# Minibinder variants against an Arc family DNA-binding protein

## The target and its site

The target was an Arc family DNA-binding protein from the Stutzerimonas stutzeri group, possibly a single domain of it.

Target sequence: MTSFPSALAEQAVTARVATSPVAVQTVYNSRTADKFIVRVEPTVLAEVKRLAQAQGRSVNAELIAAVLDGLNGHLRSQTLLAILKAHNGSEADRILAGVPVLHVATRAKRQFVMRLPANVRQQIEDIAGVGSMNGWVAGKVVAWVNTQRQCEALLCASMLSRITE

The starting binder was a 68-residue design with three helices.

Starting sequence: SISEEFLEILEELNEAWKDGTITTLELLLMLLQVYNKVISEMIKDGYDVDEIQEVEDLYDEVLEKLAQ

The two are predicted to dock like this:
């Protein structure tokens, strides 16, 4: 259940990232980087932490991935889900029926301070409105978590089917 | 640039997929790992949204082709 990256894939990522030094000075080293407090249920945040660990990245990076997907209308995550549904065929609906759905709480339970890339805050504001930014982000994080759990279930099923053949 | 390096990795994966070296599922897994790692490093290193979006757009194009 836990193993899915091949050693080849991990080596390819390591070699490319390691040989591609970031020469660009980061504008976001300053103390003026955009900070944003997201408020979600503890269960949602726990799932974000688990997903981040599985992906080998920080909680901040996982939350930003959720925001960027939301800014793109969830096209990226839904396209991935569609590919995985097609690979699982008629079993996809049964597999997904076993995945619990998380909901946006009306009361924020847990806070996390995000560090946003430049201009991401402005993009959120343009879409959601100033007074609705937190609700919008929380909604996108929950949607992200739900979709990623579905993708994980379908990926796991595809990998298990491969082993039994 | 990092978007150019990402594109180079994508081209290598595509060639391996086209010639049968890797399956579609293997391609998808490797694509996910490379994308997530690249985006995570760009965020950590403070890349601007335009540079991040270039990588996102390339990834989205590959996903759309795989969804055909």
């Amino acid at each position: 259940m836990t193993s899915f990256p091949s050693a080849l894939a991990e080596q390819a990522v390591t070699a490319r990232v390691a040989t591609s030094p970031v020469a660009v000075q980061t504008v976001y080293n300053s103390r003026t980087a955009d900070k944003f407090i997201v408020r979600v249920e503890p269960t949602v945040l726990a799932e974000v932490k688990r997903l981040a660990q599985a992906q080998g990245r920080s909680v901040n990076a996982e939350l930003i991935a959720a925001v960027l997907d939301g800014l793109n209308g969830h096209l990226r995550s839904q396209t991935l889900l569609a590919i995985l549904k097609a690979h699982n065929g008629s079993e996809a609906d049964r597999i997904l029926a076993g995945v619990p759905v998380l909901h946006v709480a009306t009361r924020a339970k847990r806070q996390f301070v995000m560090r946003l890339p430049a201009n991401v805050r402005q993009q959120i504001e343009d879409i959601a409105g100033v007074g609705s930014m937190n609700g919008w982000v929380a909604g996108k994080v929950v949607a992200w978590v739900n979709t990623q759990r579905q993708c994980e279930a379908l990926l796991c099923a595809s990998m298990l089917s491969r082993i039994t053949e | 640039s990092i978007s150019e390096e990402f594109l180079e990795i994508l081209e290598e994966l595509n060639e391996a997929w086209k010639d049968g070296t890797i399956t579609t599922l293997e391609l998808l897994l490797m694509l996910l790992q490379v994308y997530n790692k690249v985006i995570s490093e760009m965020i950590k290193d403070g890349y601007d949204v335009d540079e991040i979006q270039e990588v996102e757009d390339l990834y989205d194009e590959v996903l759309e082709k795989l969804a055909q």

The site was largely helical, mixing nonpolar target residues such as V13, L80, I83 and V120 with the arginines R16, R57, R76 and R162. Structures and outcomes alike were computed, with no binding measured. Each variant was built on the running best and compared with it, and all mutations refer to the binder.

## The binder's second and third helices and their connecting loop

Q33E + D45T ranked lower than the starting design. In helix 2, binder Q33 had rested against target P5, and D45 against target V22. The variant could not be placed reliably on the target, so its contacts were unknown, and neither the added charge nor the removed one could be singled out.

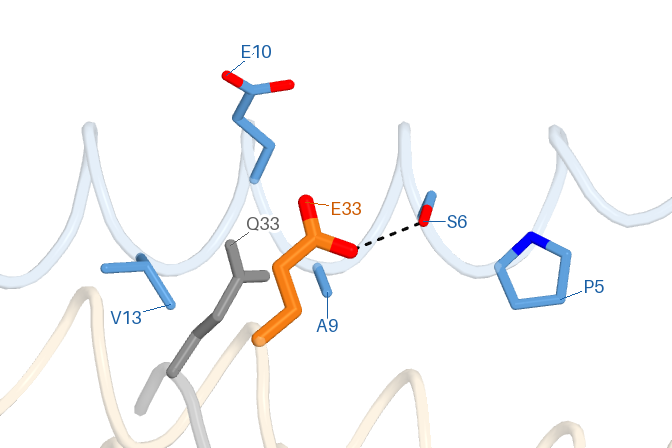
Q33E near target P5, A9 and V13, with the old side chain gray, the new one orange and target residues blue, as in the other close-ups. The close-ups each come from a single predicted structure, whose polar contacts are dashed; the text goes by what most predictions agree on, which may be fewer bonds.

L25M + L63K gave a large predicted loss. Binder L25 in helix 2 had contacted target S158, and L63 in helix 3 had lain against target I83. No dependable binding geometry emerged. A charged lysine would plausibly suit the isoleucine surface poorly, although the methionine may also have contributed.

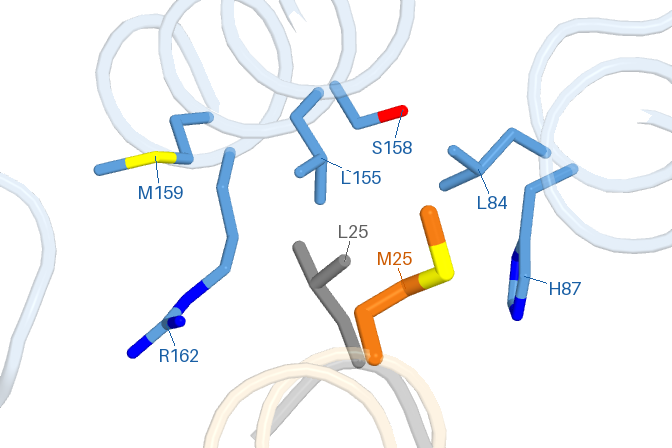
L25M overlaid on the earlier design's pose, near target L155, S158 and M159.

D48S made the modelled interaction much stronger and became the running best. Binder D48, in the loop before helix 3, had made no consistent target contact, and the serine only grazed target P117 and A118. The clearer changes lay elsewhere. Binder V49 gained a backbone-to-backbone hydrogen bond with target A118 and packed against N119, while binder L29 reached target L155. A small, uncharged side chain may have let the two loops settle together.

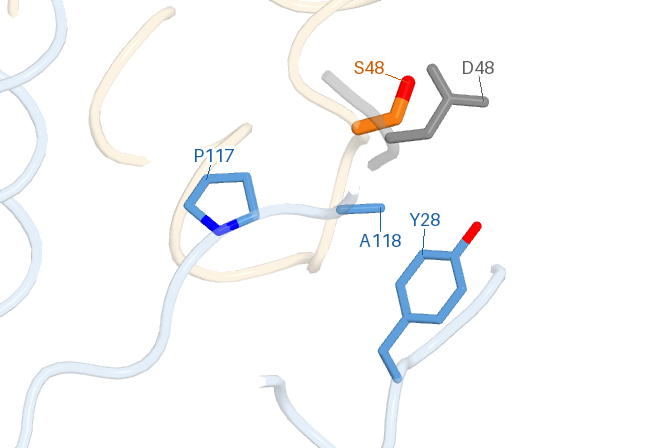
D48S with target Y28, P117 and A118.

## The target's I83 patch and the surfaces near R162 and S20

L63A ranked far lower. The binder leucine had covered target T79 and I83, and with alanine the complex had no well-defined arrangement. This single mutation suggested that the patch needed a sizeable nonpolar side chain, a reading that also fitted the earlier lysine variant.

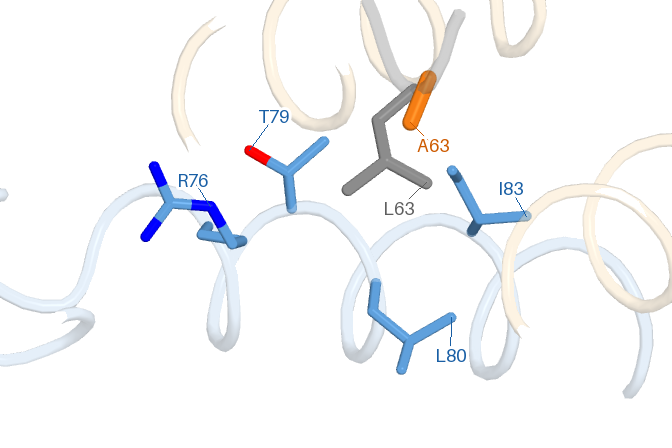
L63A overlaid on the earlier design's pose, near target T79, L80 and I83.

A67P left the ranking about the same and was not kept. Binder A67 had packed against target I83, whereas proline merely brushed I83 and A86, and neighbouring binder Q68 took up contact with I83. Proline usually disrupts a helix, but so near the chain's end there was probably little to disrupt.

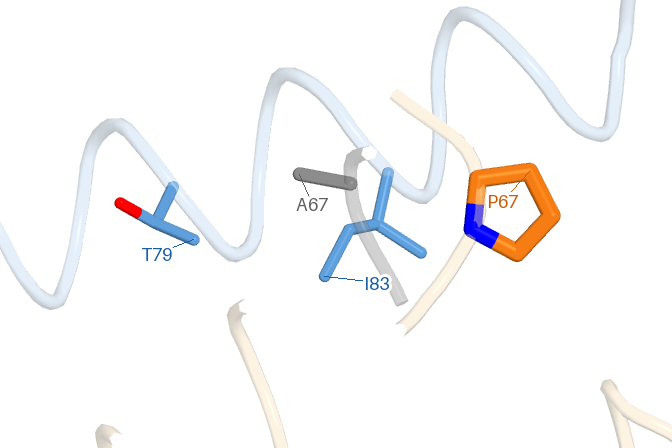
A67P beside target T79 and I83.

E26Q was predicted to destabilize the complex. Binder E26 in helix 2 had lain against target P5 and R162 and formed a salt bridge with the arginine. Glutamine kept no persistent contact, and the binder shifted, bringing its L25 against target H87. Since the two side chains are similar in size, the negative charge was probably what mattered.

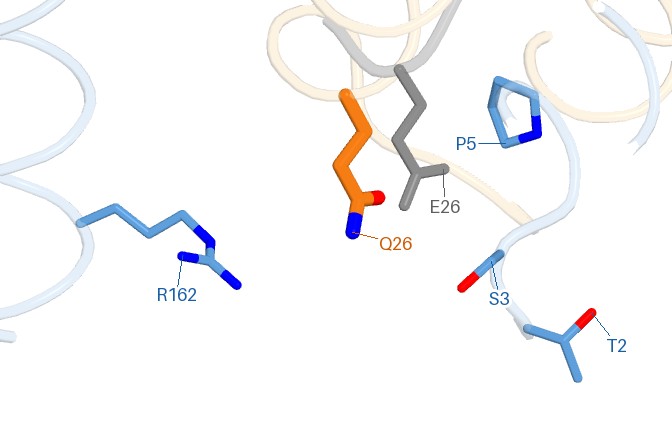
E26Q with target S3, P5 and R162.

With E5Y + A67D, the modelled interaction became much weaker. Binder E5 in helix 1 had packed against and hydrogen-bonded to target S20, while tyrosine only skimmed target R16. Binder position 67 still contacted target I83, but now set a carboxylate against a nonpolar side chain. Either change could have been costly.

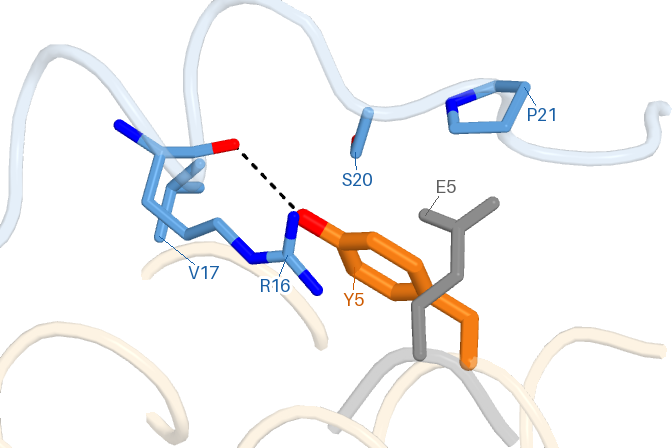
E5Y near target R16, V17 and S20.

## Contacts with target L68, L80 and R16

V49Y + E56L gave a predicted gain, and both mutations were carried forward. At the start of helix 3, binder Y49 kept the valine's backbone hydrogen bond to target A118 and its packing with N119, V120 and Q123, and also reached L68. Binder L56 gave up the glutamate's salt bridge to target R76, but stayed against that residue and likewise contacted L68. Added nonpolar coverage of L68 may have outweighed the loss of the salt bridge and of the contact between binder L29 and target L155. The share due to each mutation was unresolved.

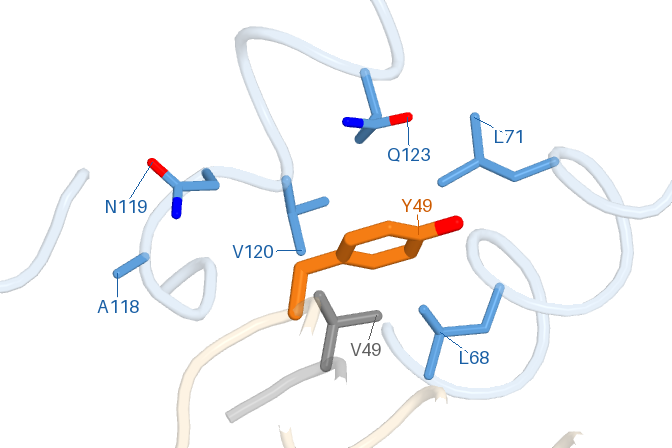
V49Y among target L68, A118, N119, V120 and Q123.

L32K ranked lower. Like the leucine, the lysine in helix 2 lay against target L80, but the binder moved. Its N36 came against target R57, while its L63 lost target R76 and its L66 lost target I83. A charge beside L80 may have unsettled the neighbouring packing of helix 3.

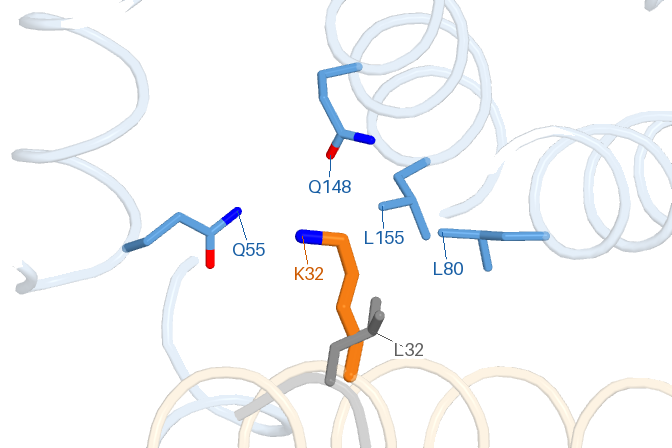
L32K with target Q55, L80 and L155.

I9W weakened the modelled interaction. Binder I9 in helix 1 had only lightly touched target R16 and V17, whereas tryptophan packed against V13. Binder L63, however, lost its contact with target R76. The bulky ring may have nudged the binder out of position, but the contacts did not establish a cause.

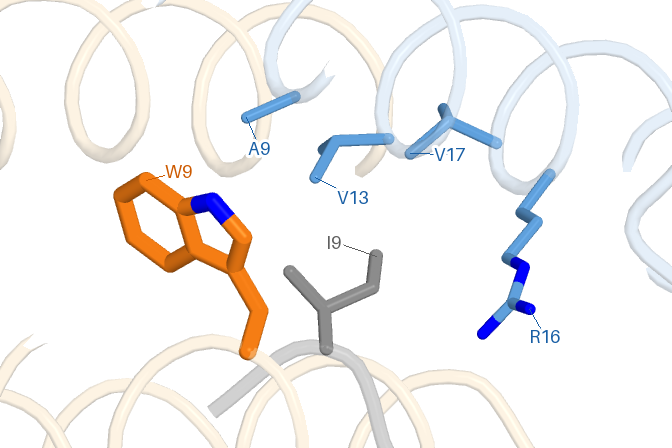
I9W near target V13, R16 and V17.

E5Q + I9L produced a predicted loss. The faint contact of binder E5 with target S20 disappeared, and L9 only grazed target R16. Farther away, binder L29 exchanged target M159 for L155, and binder L63 again parted from target R76. These small changes did not clearly explain the result.

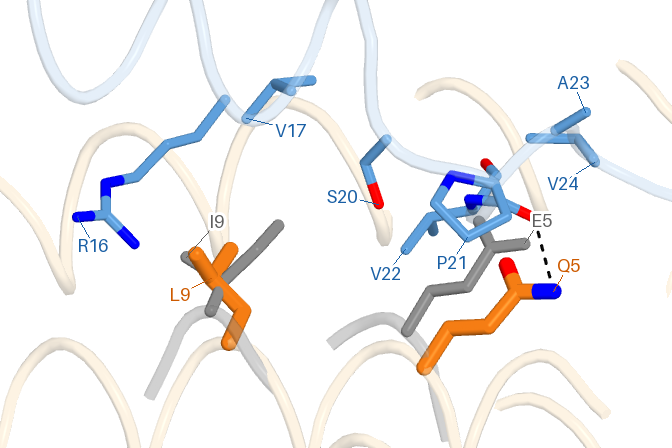
E5Q + I9L with target R16, V17 and S20.

## Around target R76, R57 and V13

Y59F was predicted to destabilize the complex. Binder Y59 in helix 3 had packed against target R76, but phenylalanine held no stable contact. The binder shifted, its L63 leaving R76 while its L29 and N36 packed against target L155 and R57, respectively. Only a hydroxyl had been removed, so that group probably helped position the ring, although no hydrogen bond from it to the target was identified.

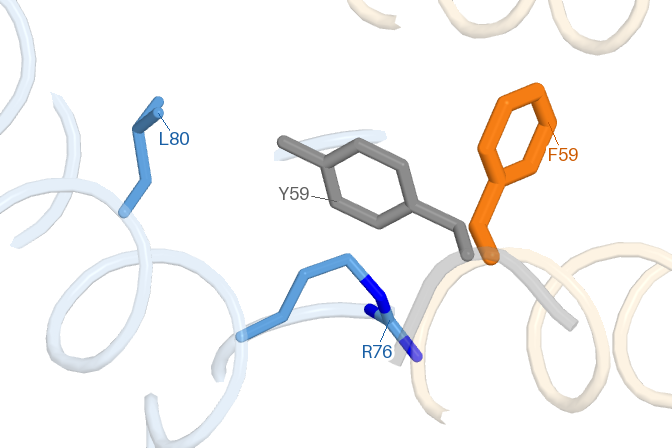
Y59F beside target R76 and L80.

Y59R ranked far lower. The tyrosine's packing against target R76 gave way to a complex with no reliable geometry. Arginine removed the ring and could have repelled R76. Together with the phenylalanine result, this suggested a need for both the ring and its uncharged polar tip.

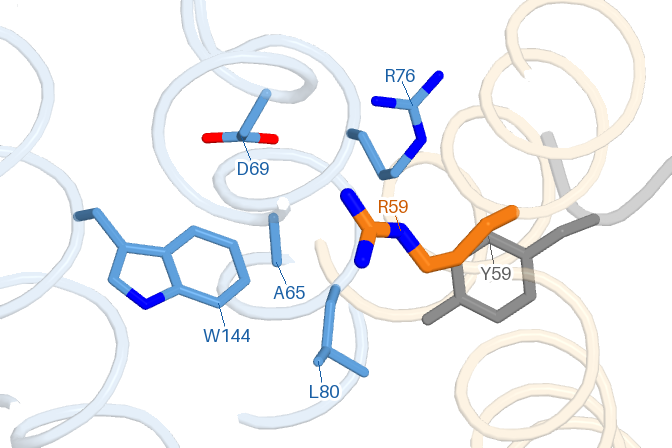
Y59R overlaid on the earlier design's pose, near target D69, R76 and L80.

N36D made the modelled interaction weaker. Binder N36 in helix 2 had hydrogen-bonded to target Q55, while aspartate merely packed against Q55 and formed a salt bridge with target R57. Binder L29 gained target L155 and binder Y35 gained target R76, but binder L63 lost R76. The new charge pair apparently did not make up for the lost hydrogen bond and altered packing.

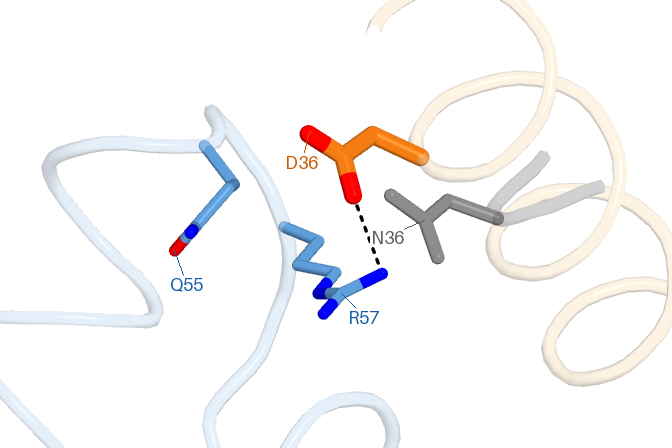
N36D with target Q55 and R57.

Q53M + L56K brought a large predicted loss. In helix 3, binder Q53 had scarcely reached target R76, whereas L56 had packed against both L68 and R76. The variant's placement was too uncertain to assign contacts. Lysine between a leucine and an arginine was a plausible cause, but it was not tested apart from the methionine.

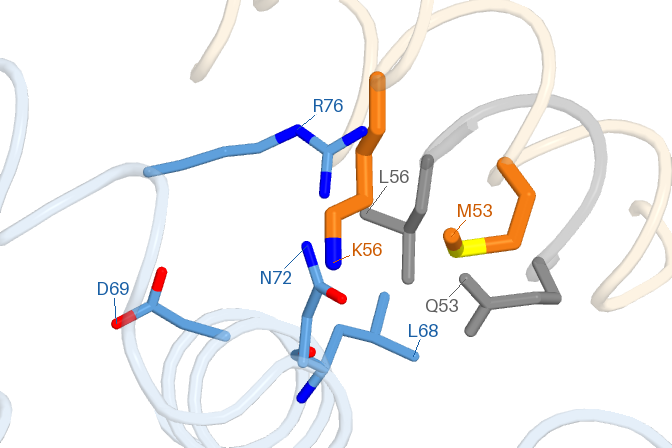
Q53M + L56K near target L68, D69 and R76.

V34I + Q53Y ranked lower. Binder I34 in helix 2 kept the valine's contact with target V13 and added A9, while Y53 lost the glutamine's marginal contact with target R76. Binder I2, Y35 and Y49 gained contacts with target S20, R76 and L71, respectively. With so much added packing, the contacts did not account for the outcome.

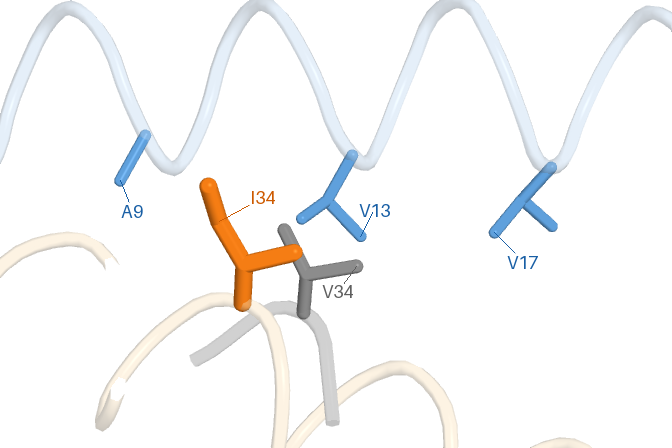
V34I with target A9, V13 and V17.

D60L was predicted to stabilize the complex and became the running best. Binder D60 in helix 3 had formed a salt bridge with target R76, whereas leucine packed against both R76 and L75. An arginine has a hydrocarbon stem as well as a charged tip, and covering that stem and the adjacent leucine probably offered more than the ion pair had.

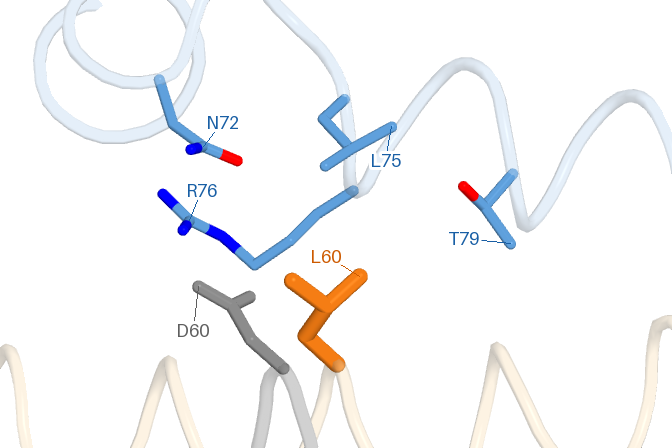
D60L among target L75, R76 and T79.

## What the predictions favor at this site

The best design carried D48S + V49Y + E56L + D60L. It ranked far higher than the starting design, and its interface was predicted with confidence.

Final sequence: SISEEFLEILEELNEAWKDGTITTLELLLMLLQVYNKVISEMIKDGYSYDEIQEVLDLYLEVLEKLAQ

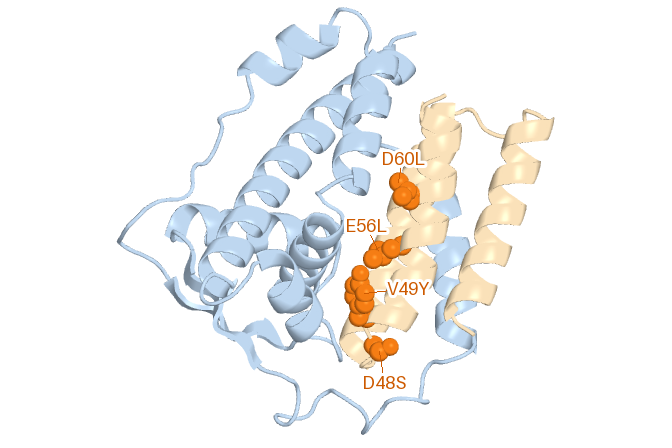
The final complex, with the target pale blue, the binder pale orange and side chains that differ from the start shown as orange spheres.

The predictions favored broad nonpolar packing along binder helix 3, with leucine at 60 against target L75 and R76, leucine at 63 against T79, L80 and I83, and tyrosine at 59 beside R76. Tyrosine at 49 and leucine at 56, both reaching target L68, were favored as a pair. In the preceding loop, serine suited position 48 better than aspartate and came with a backbone hydrogen bond from binder residue 49 to target A118. On helix 2, the preferred residues were glutamate at 26 for target R162, leucine at 32 for target L80 and asparagine at 36 for target Q55.

The target's arginines did not all call for an acidic partner: the predictions favored one for R162, but preferred leucine at binder position 60 beside R76 and asparagine at 36 near R57. They argued against shrinking binder L63, replacing Y59 with phenylalanine or arginine, and putting tryptophan at 9 or lysine at 32. Lysine at 56 or 63 and aspartate at 67 also appeared best avoided, though each was tested only alongside another mutation.